Q: The target is a DUF2019 domain-containing protein from Segnochrobactrum spirostomi, or possibly one domain of it: MKRFHRTARRDVETEAQQRNGGTHMKRVALSRLSDDEIVGRFIDYSIEQEDMILEGRIGKVNRLYDRIEKLIEELRSREGDHRHALLPLLKHANPQVRLKAAWATLSLAPDDALAALKELADAQLYIQALDAGMTLINLERGIFVPK

The starting design is a 76-residue minibinder: MSEEDKQLVKTLVQLLKWQFLKQQTSEEERDLIVKMMGELAKEIHEKLETSSLDEIIELIQEFAKVIADQIEKLNQ

In silico complex, binder last:
């Protein structure tokens, strides 16, 4: 039986991206943000989402899913599909960031995103292993079809 | 299990339910998911005092496979 852990040590050294944390930046039209600003928010929301899961704040976890989806949709809508800006996050130090980046890039870079999901599914981290494992199952069965 | 672990289990169960329900699913699929999530909650409740956190997490993972299989059968 695989032994699981509640969380990995989180590394939050995205210093440039911390200046605008929280709900206030949600009100700025996403079309006005650079790719780098959107990536920064993606990282911040992903890390916050793990924190809210650990604290049992389900309503906030669900709202963060929606916020992250809106960031992905904005990048996808930009000419040439700017979701490529999320690909470096597949190697981010924080496992929740890696999970959300893999989710976001499955259609663009399926080999790299699947490798990240498989690594997380095999990790000894309760949150990411469960989510990644379920994502892989849903992909295989056609329940989840990446855009 | 500690109260912290029990809270984590409850949160993970809700996230599993949410992830299935956020897919574009039929009313029949939604009813199946709700029914099966209720079955999972009952099984977890019966095991909370006798099982480790690792065993409960594994149960949730196996149940996710069962739900996915049932949805696949509905769509055949």
């Amino acid at each position: 039986m695989k032994r699981f852990h509640r969380t990995a040590r989180r590394d939050v050294e995205t210093e440039a991206q911390q200046r605008n944390g929280g709900t206030h930046m949600k009100r700025v039209a996403l079309s006005r943000l650079s790719d780098d600003e959107i990536v920064g928010r993606f990282i911040d929301y992903s890390i916050e989402q793990e924190d809210m899961i650990l604290e049992g704040r389900i309503g906030k976890v669900n709202r963060l899913y929606d916020r992250i989806e809106k960031l992905i949709e904005e990048l996808r809508s930009r000419e040439g599909d700017h979701r490529h800006a999320l690909l470096p996050l597949l190697k981010h130090a924080n496992p929740q960031v890696r999970l959300k980046a893999a989710w976001a890039t499955l259609s663009l870079a399926p080999d790299d995103a699947l490798a990240a999901l498989k690594e997380l599914a095999d990790a000894q981290l309760y949150i990411q292993a469960l989510d990644a494992g379920m994502t892989l199952i849903n992909l295989e069965r056609g329940i989840f079809v990446p855009k | 299990m500690s109260e912290e672990d029990k809270q984590l289990v409850k949160t993970l169960v809700q996230l599993l339910k949410w992830q299935f329900l956020k897919q574009q699913t039929s009313e029949e699929e939604r009813d199946l998911i709700v029914k099966m999530m209720g079955e999972l909650a009952k099984e977890i409740h019966e095991k909370l005092e006798t099982s480790s956190l690792d065993e409960i997490i594994e149960l949730i993972q196996e149940f996710a496979k069962v739900i996915a299989d049932q949805i696949e059968k509905l769509n055949q």

Where do they meet?

A: On a mostly helical face of the target. Binder helix 1 runs past target I53, I58, N62, Y65 and D66, and also meets I127 and M134. Helix 3 lies along target F4, Y126, L130, I137, R141 and I143. Every structure and outcome here is computed, and none is measured. Each trial is compared with the template, the best design so far.

Q: Is I71T, in helix 3, predicted to improve binding?

A: No, it makes predicted binding much worse. Binder I71 rests against target I143, whereas the threonine variant cannot be placed on the target with confidence. Threonine is smaller and carries a hydroxyl, so it probably makes a poor partner for that nonpolar side chain.

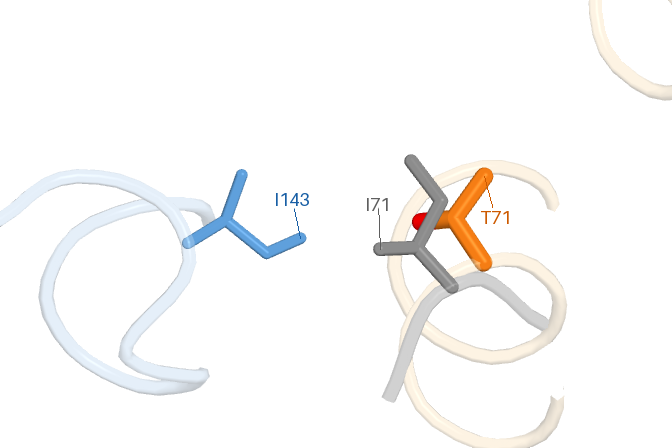
I71T beside target I143, with the old side chain in gray, the new one in orange and target residues in blue, as in all the close-ups. Throughout, dashed lines are the polar contacts of just the one model drawn; the discussion ignores those that don't recur across predictions.

Q: Does D54G, in the same helix, make the modelled binder less effective?

A: Yes, far less. Binder D54 hydrogen-bonds to target Y126 and the backbone of target F4. With glycine, no reliable complex emerges. Glycine has no side chain to make those bonds and may also loosen the helix.

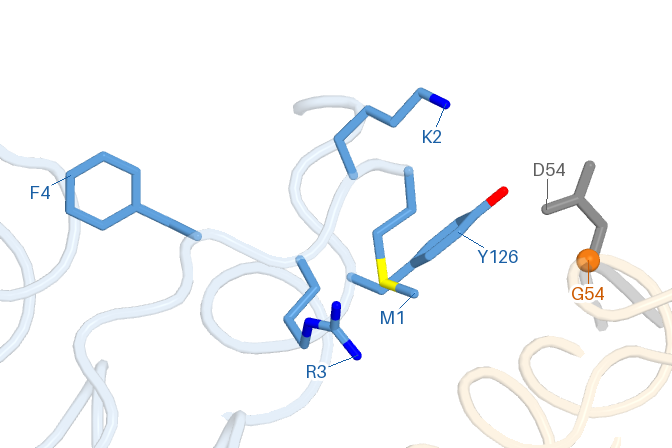
D54G with target K2, R3, F4 and Y126.

Q: Any predicted benefit from I60V with Q61M, both in helix 3?

A: None, the pair is a liability. Valine leans on target L130 as isoleucine does. Binder Q61 only grazes target F4, A129 and L130, and methionine grazes just the latter two. These small differences neither explain the loss nor single out either replacement.

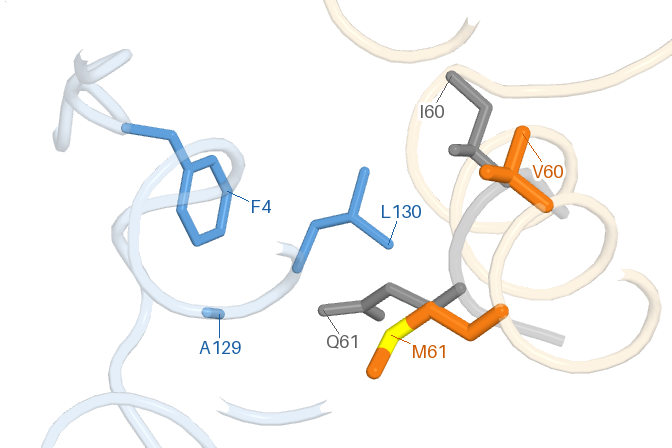
I60V and Q61M with target F4, A129 and L130.

Q: Is predicted binding preserved, improved or reduced by W18I, in helix 1?

A: Improved. Isoleucine sits against target N62 and Y65, just as tryptophan does. Nearby, binder Q19 gains contact with target D131, and binder Q23 a hydrogen bond to target N138. The smaller side chain may let the helix settle more closely. W18I enters the template.

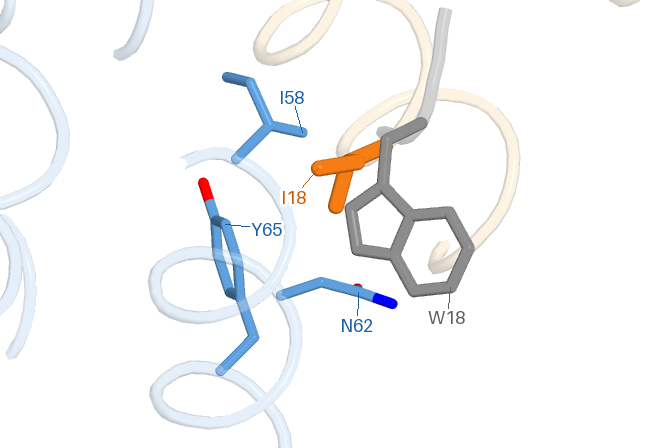
W18I with target I58, N62 and Y65.

Q: Is A68D, in helix 3, neutral in the predictions?

A: No, it is severely detrimental. Binder A68 lies against target R141, and the aspartate variant has no dependable binding pose. An acid beside an arginine looks attractive, but binder D69 already pairs with R141 in the starting design. Aspartate may be too large or too polar for alanine's space.

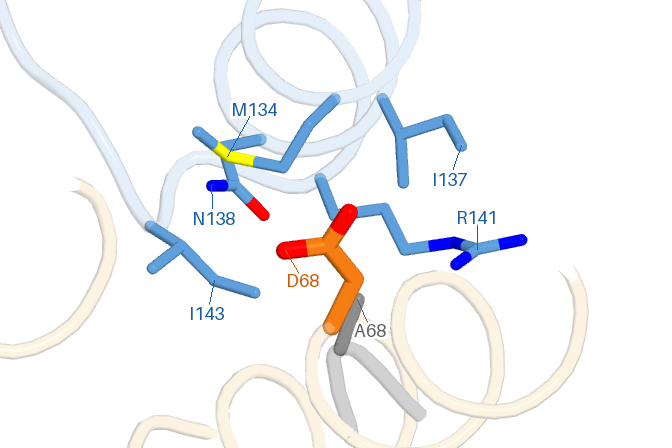
A68D, laid onto the template's pose, with target M134, I137, N138, R141 and I143.

Q: Is Q14F, in helix 1, bad news for predicted binding?

A: Neither good nor bad. Glutamine and phenylalanine both lie on target I58. Other contacts shift both ways: binder A64 gains target M134, for example, while binder I18 loses target N62. The ring brings no net advantage, and Q14 stays.

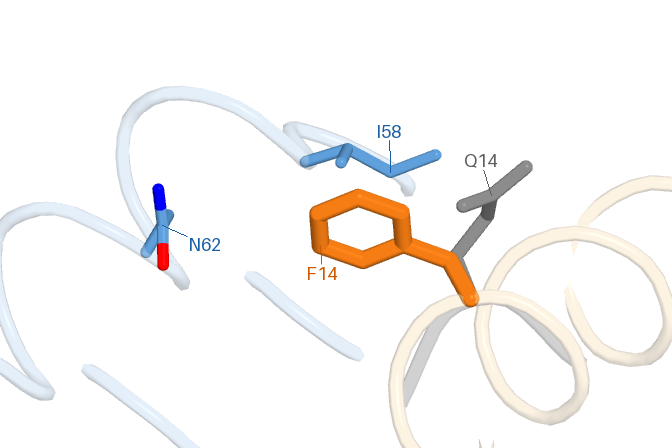
Q14F with target I58 and N62.

Q: Do L15E and D54Q together improve modelled binding?

A: No, they make it far worse. In the template, binder L15 nestles against target I53 and Y65, and binder D54 hydrogen-bonds to target Y126. The variant's position on the target is uncertain. Burying a charge at 15 is plausibly costly, but losing the aspartate could matter too.

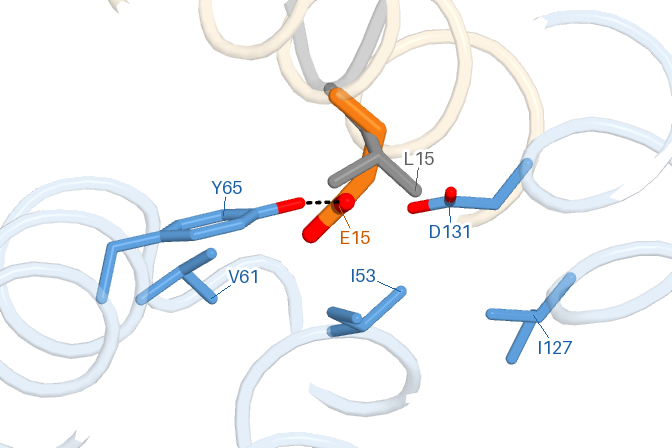
L15E with target I53, V61, Y65, I127 and D131.

Q: Does K22R, in helix 1, render the binder less effective in the model?

A: No, more effective. Lysine lies along target Y65 and forms a salt bridge with target D66. Arginine does the same, and adds a salt bridge to target E69 and a hydrogen bond to target N62. Its broad, charged tip can engage several partners at once, which likely explains the gain. R22 is carried forward.

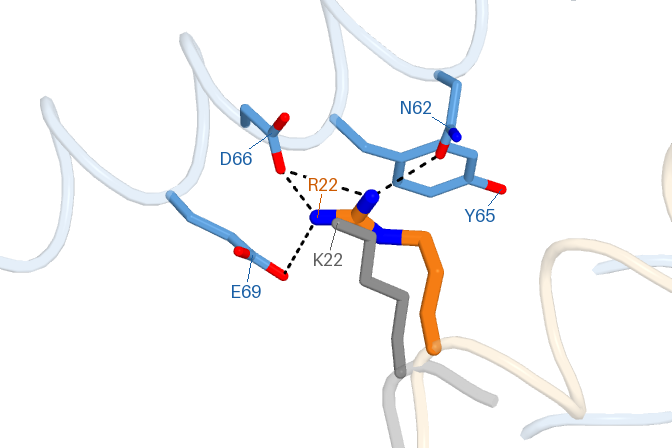
K22R with target N62, Y65, D66 and E69.

Q: Any computed benefit from L53I, in helix 3?

A: Yes, a predicted benefit. Both side chains touch target Y126, so the local contact does not explain it. Over in helix 1, binder T11 and L15 pick up target I58, perhaps through a small shift in seating. The template takes L53I.

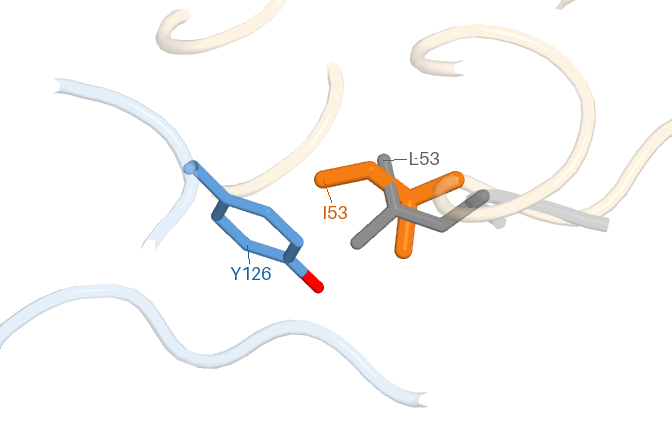
Binder L53I beside target Y126.

Q: Is predicted binding preserved, improved or reduced following T11N in helix 1 and V34D in helix 2?

A: Improved. Binder T11 rests on target I53 and I58, whereas asparagine hydrogen-bonds to the backbone of target I53 and L54. Binder I18 also gains target I58 and V61, though binder L15 loses I58. Position 34 stays clear of the target with either residue. The amide's fit to the backbone is the likelier cause, but it is not tested alone. Both replacements are kept.

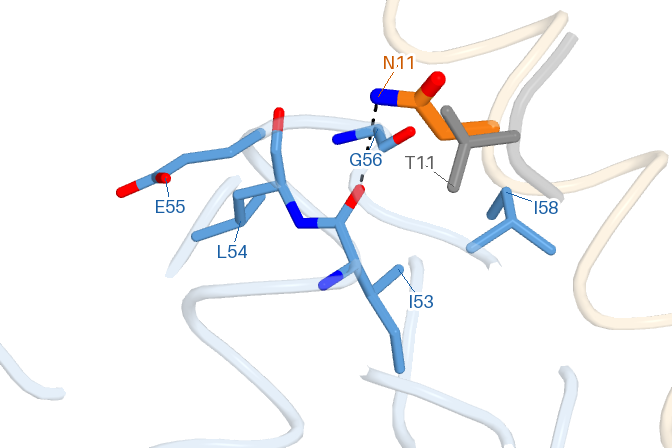
T11N with target I53, L54, E55, G56 and I58.

Q: Is A41E in helix 2, with I57W and A64G in helix 3, a neutral change for modelled binding?

A: No, it is beneficial. Binder I57 contacts target F4 and Y126. Tryptophan leaves F4, spreads over Y126, A129 and L130, and hydrogen-bonds to the backbone of Y126. Binder D54 gains a hydrogen bond to Y126 and loses its bond to the F4 backbone. Position 41 makes no lasting contact, and 64 only brushes target M134 either way. The broad ring with its NH donor is a plausible cause, but the credit belongs to the set, and all three go forward.

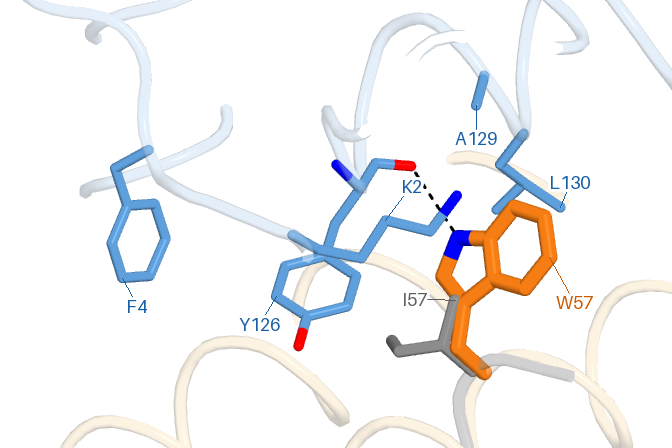
I57W with target K2, F4, Y126, A129 and L130.

Q: Is E4K, early in helix 1, bad news in the predictions?

A: Neither good nor bad. Binder E4 has no persistent partner on the target. Lysine reaches target R6, bringing like charges close together. The added contact may offset the repulsion, or both may count for little at this edge. E4 stays.

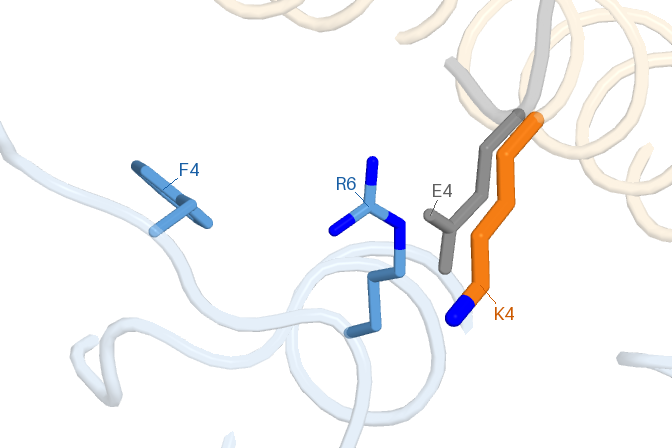
Binder E4K with target F4 and R6.

Q: Does N75Q, at the end of helix 3, improve predicted binding?

A: No, it is roughly neutral. Asparagine makes no regular contact, and the longer glutamine only skims target G142 and I143, apparently too lightly to matter. The template is unchanged.

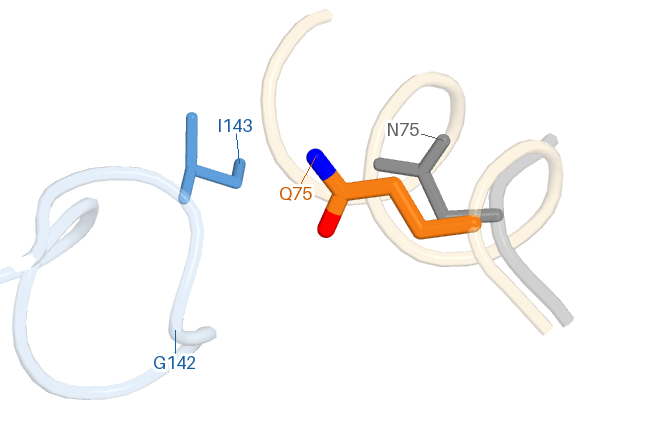
N75Q with target G142 and I143.

Q: Do L15G and F20I, both in helix 1, make the modelled binder less effective?

A: Yes, less effective. Binder L15 touches target I53, and glycine gives that contact up. At position 20, isoleucine meets target M134 as phenylalanine does. A few contacts appear elsewhere without making up the loss. Glycine probably leaves a gap and weakens the helix, though F20I may contribute.

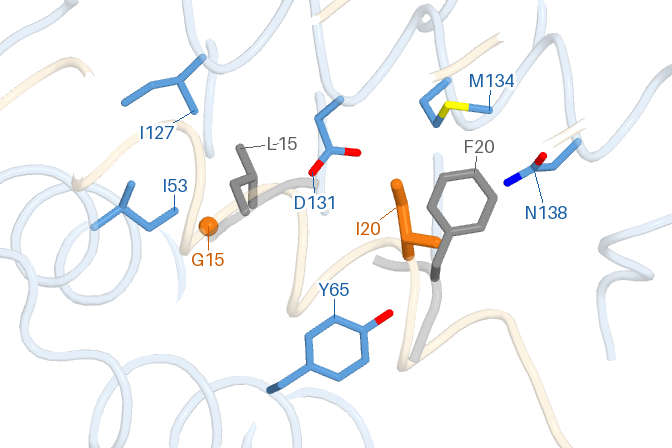
L15G and F20I with target I53, Y65, I127, D131, M134 and N138.

Q: Any predicted benefit from I60V by itself?

A: No benefit, no harm. The shorter valine still reaches target L130. That points toward Q61M as the trouble in the earlier pair, although the template has changed since then. I60 stays.

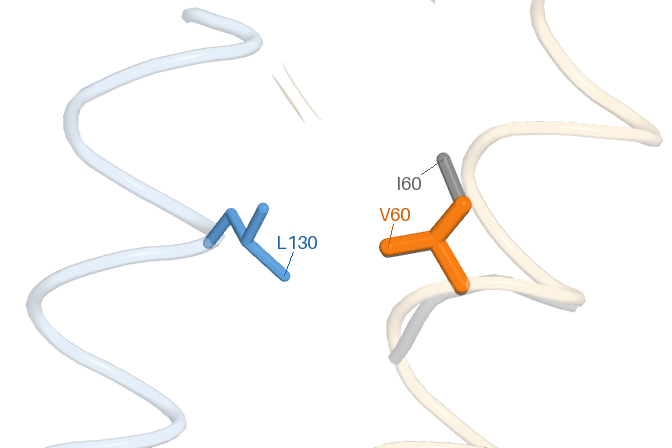
I60V beside target L130.

Q: Is computed binding preserved, improved or reduced by Q19I, in helix 1?

A: Preserved. Binder Q19 hydrogen-bonds to target D131 and T135, while isoleucine instead presses against target L130 and D131. Binder L15 and L16 also gain L130, and binder W57 loses its backbone hydrogen bond. Nonpolar contact seems to compensate for the lost bonds. The template keeps Q19.

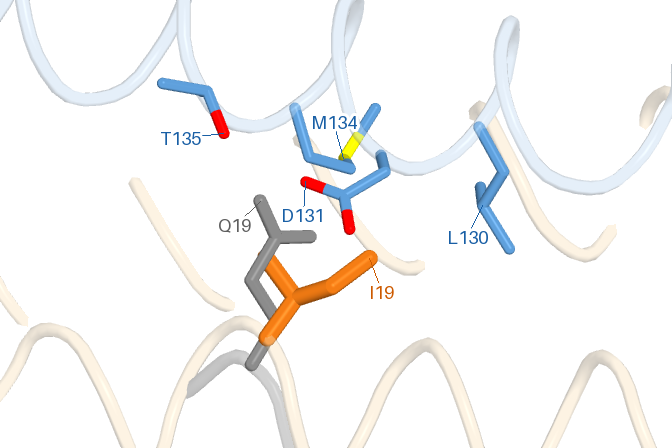
Q19I with target L130, D131, M134 and T135.

Q: Is the combination of L8I, R22K and D54E neutral for predicted binding?

A: No, it is detrimental. At binder position 8, isoleucine keeps target F4 but loses target Y126. Lysine at 22 keeps target Y65 and D66 but gives up N62 and E69. Glutamate at 54 retains the hydrogen bond to Y126. Undoing the earlier K22R gain is a likely cause, though the other replacements may share the blame.

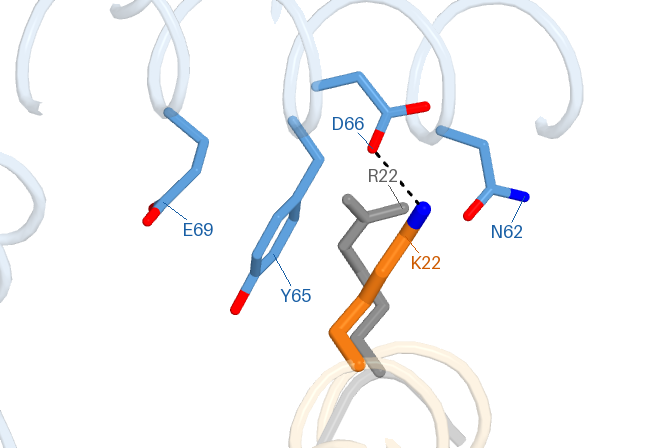
R22K with target N62, Y65, D66 and E69.

Q: Is returning to leucine with I53L bad news for modelled binding?

A: Neither good nor bad. Either binder residue rests on target Y126. Isoleucine's earlier advantage does not show here, so it may depend on the surrounding sequence. The template keeps isoleucine.

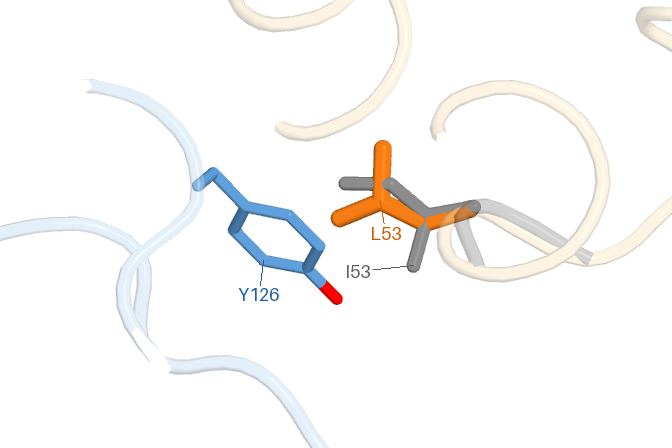
Binder I53L beside target Y126.

Q: Which design comes out best overall?

A: The one carrying T11N, W18I, K22R, V34D, A41E, L53I, I57W and A64G. It is predicted to bind far better than the starting design, with a confidently modelled interface: MSEEDKQLVKNLVQLLKIQFLRQQTSEEERDLIDKMMGELEKEIHEKLETSSIDEIWELIQEFGKVIADQIEKLNQ

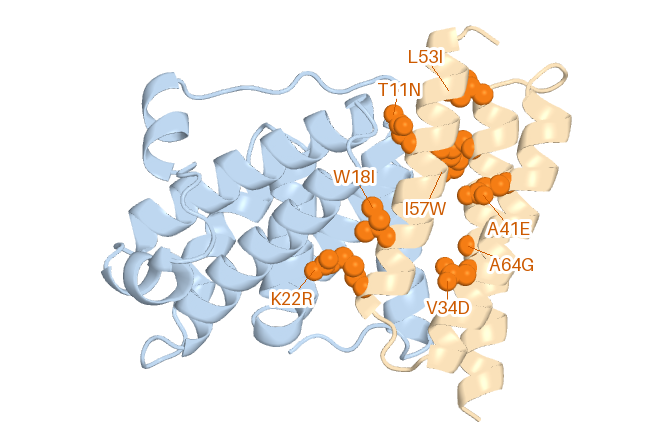
The whole final complex, with the target in pale blue, the binder in pale orange and side chains that differ from the start as orange spheres.

Q: What does this target want from a binder?

A: The predictions favor nonpolar contacts along helices 1 and 3, with well-placed polar groups among them. In helix 1, they favor isoleucine over tryptophan at 18, against target N62 and Y65, and arginine over lysine at 22, reaching target D66 and E69. Leucine at 15 covers target I53, and N11 bonds to the neighboring target backbone, though the evidence for both comes from combined replacements.

In helix 3, they favor a hydrogen-bonding aspartate at 54 beside target Y126, a small residue such as alanine at 68 near target R141, and isoleucine at 71 against target I143. W57 belongs to a favorable set and covers target Y126, A129 and L130. Binder positions 4, 14, 19, 60 and 75 tolerate the alternatives tried, and 53 ultimately accepts leucine or isoleucine.

The predictions argue most clearly against glycine at 54, aspartate at 68 and threonine at 71. Less certainly, they argue against a charge or glycine at 15, and methionine at 61.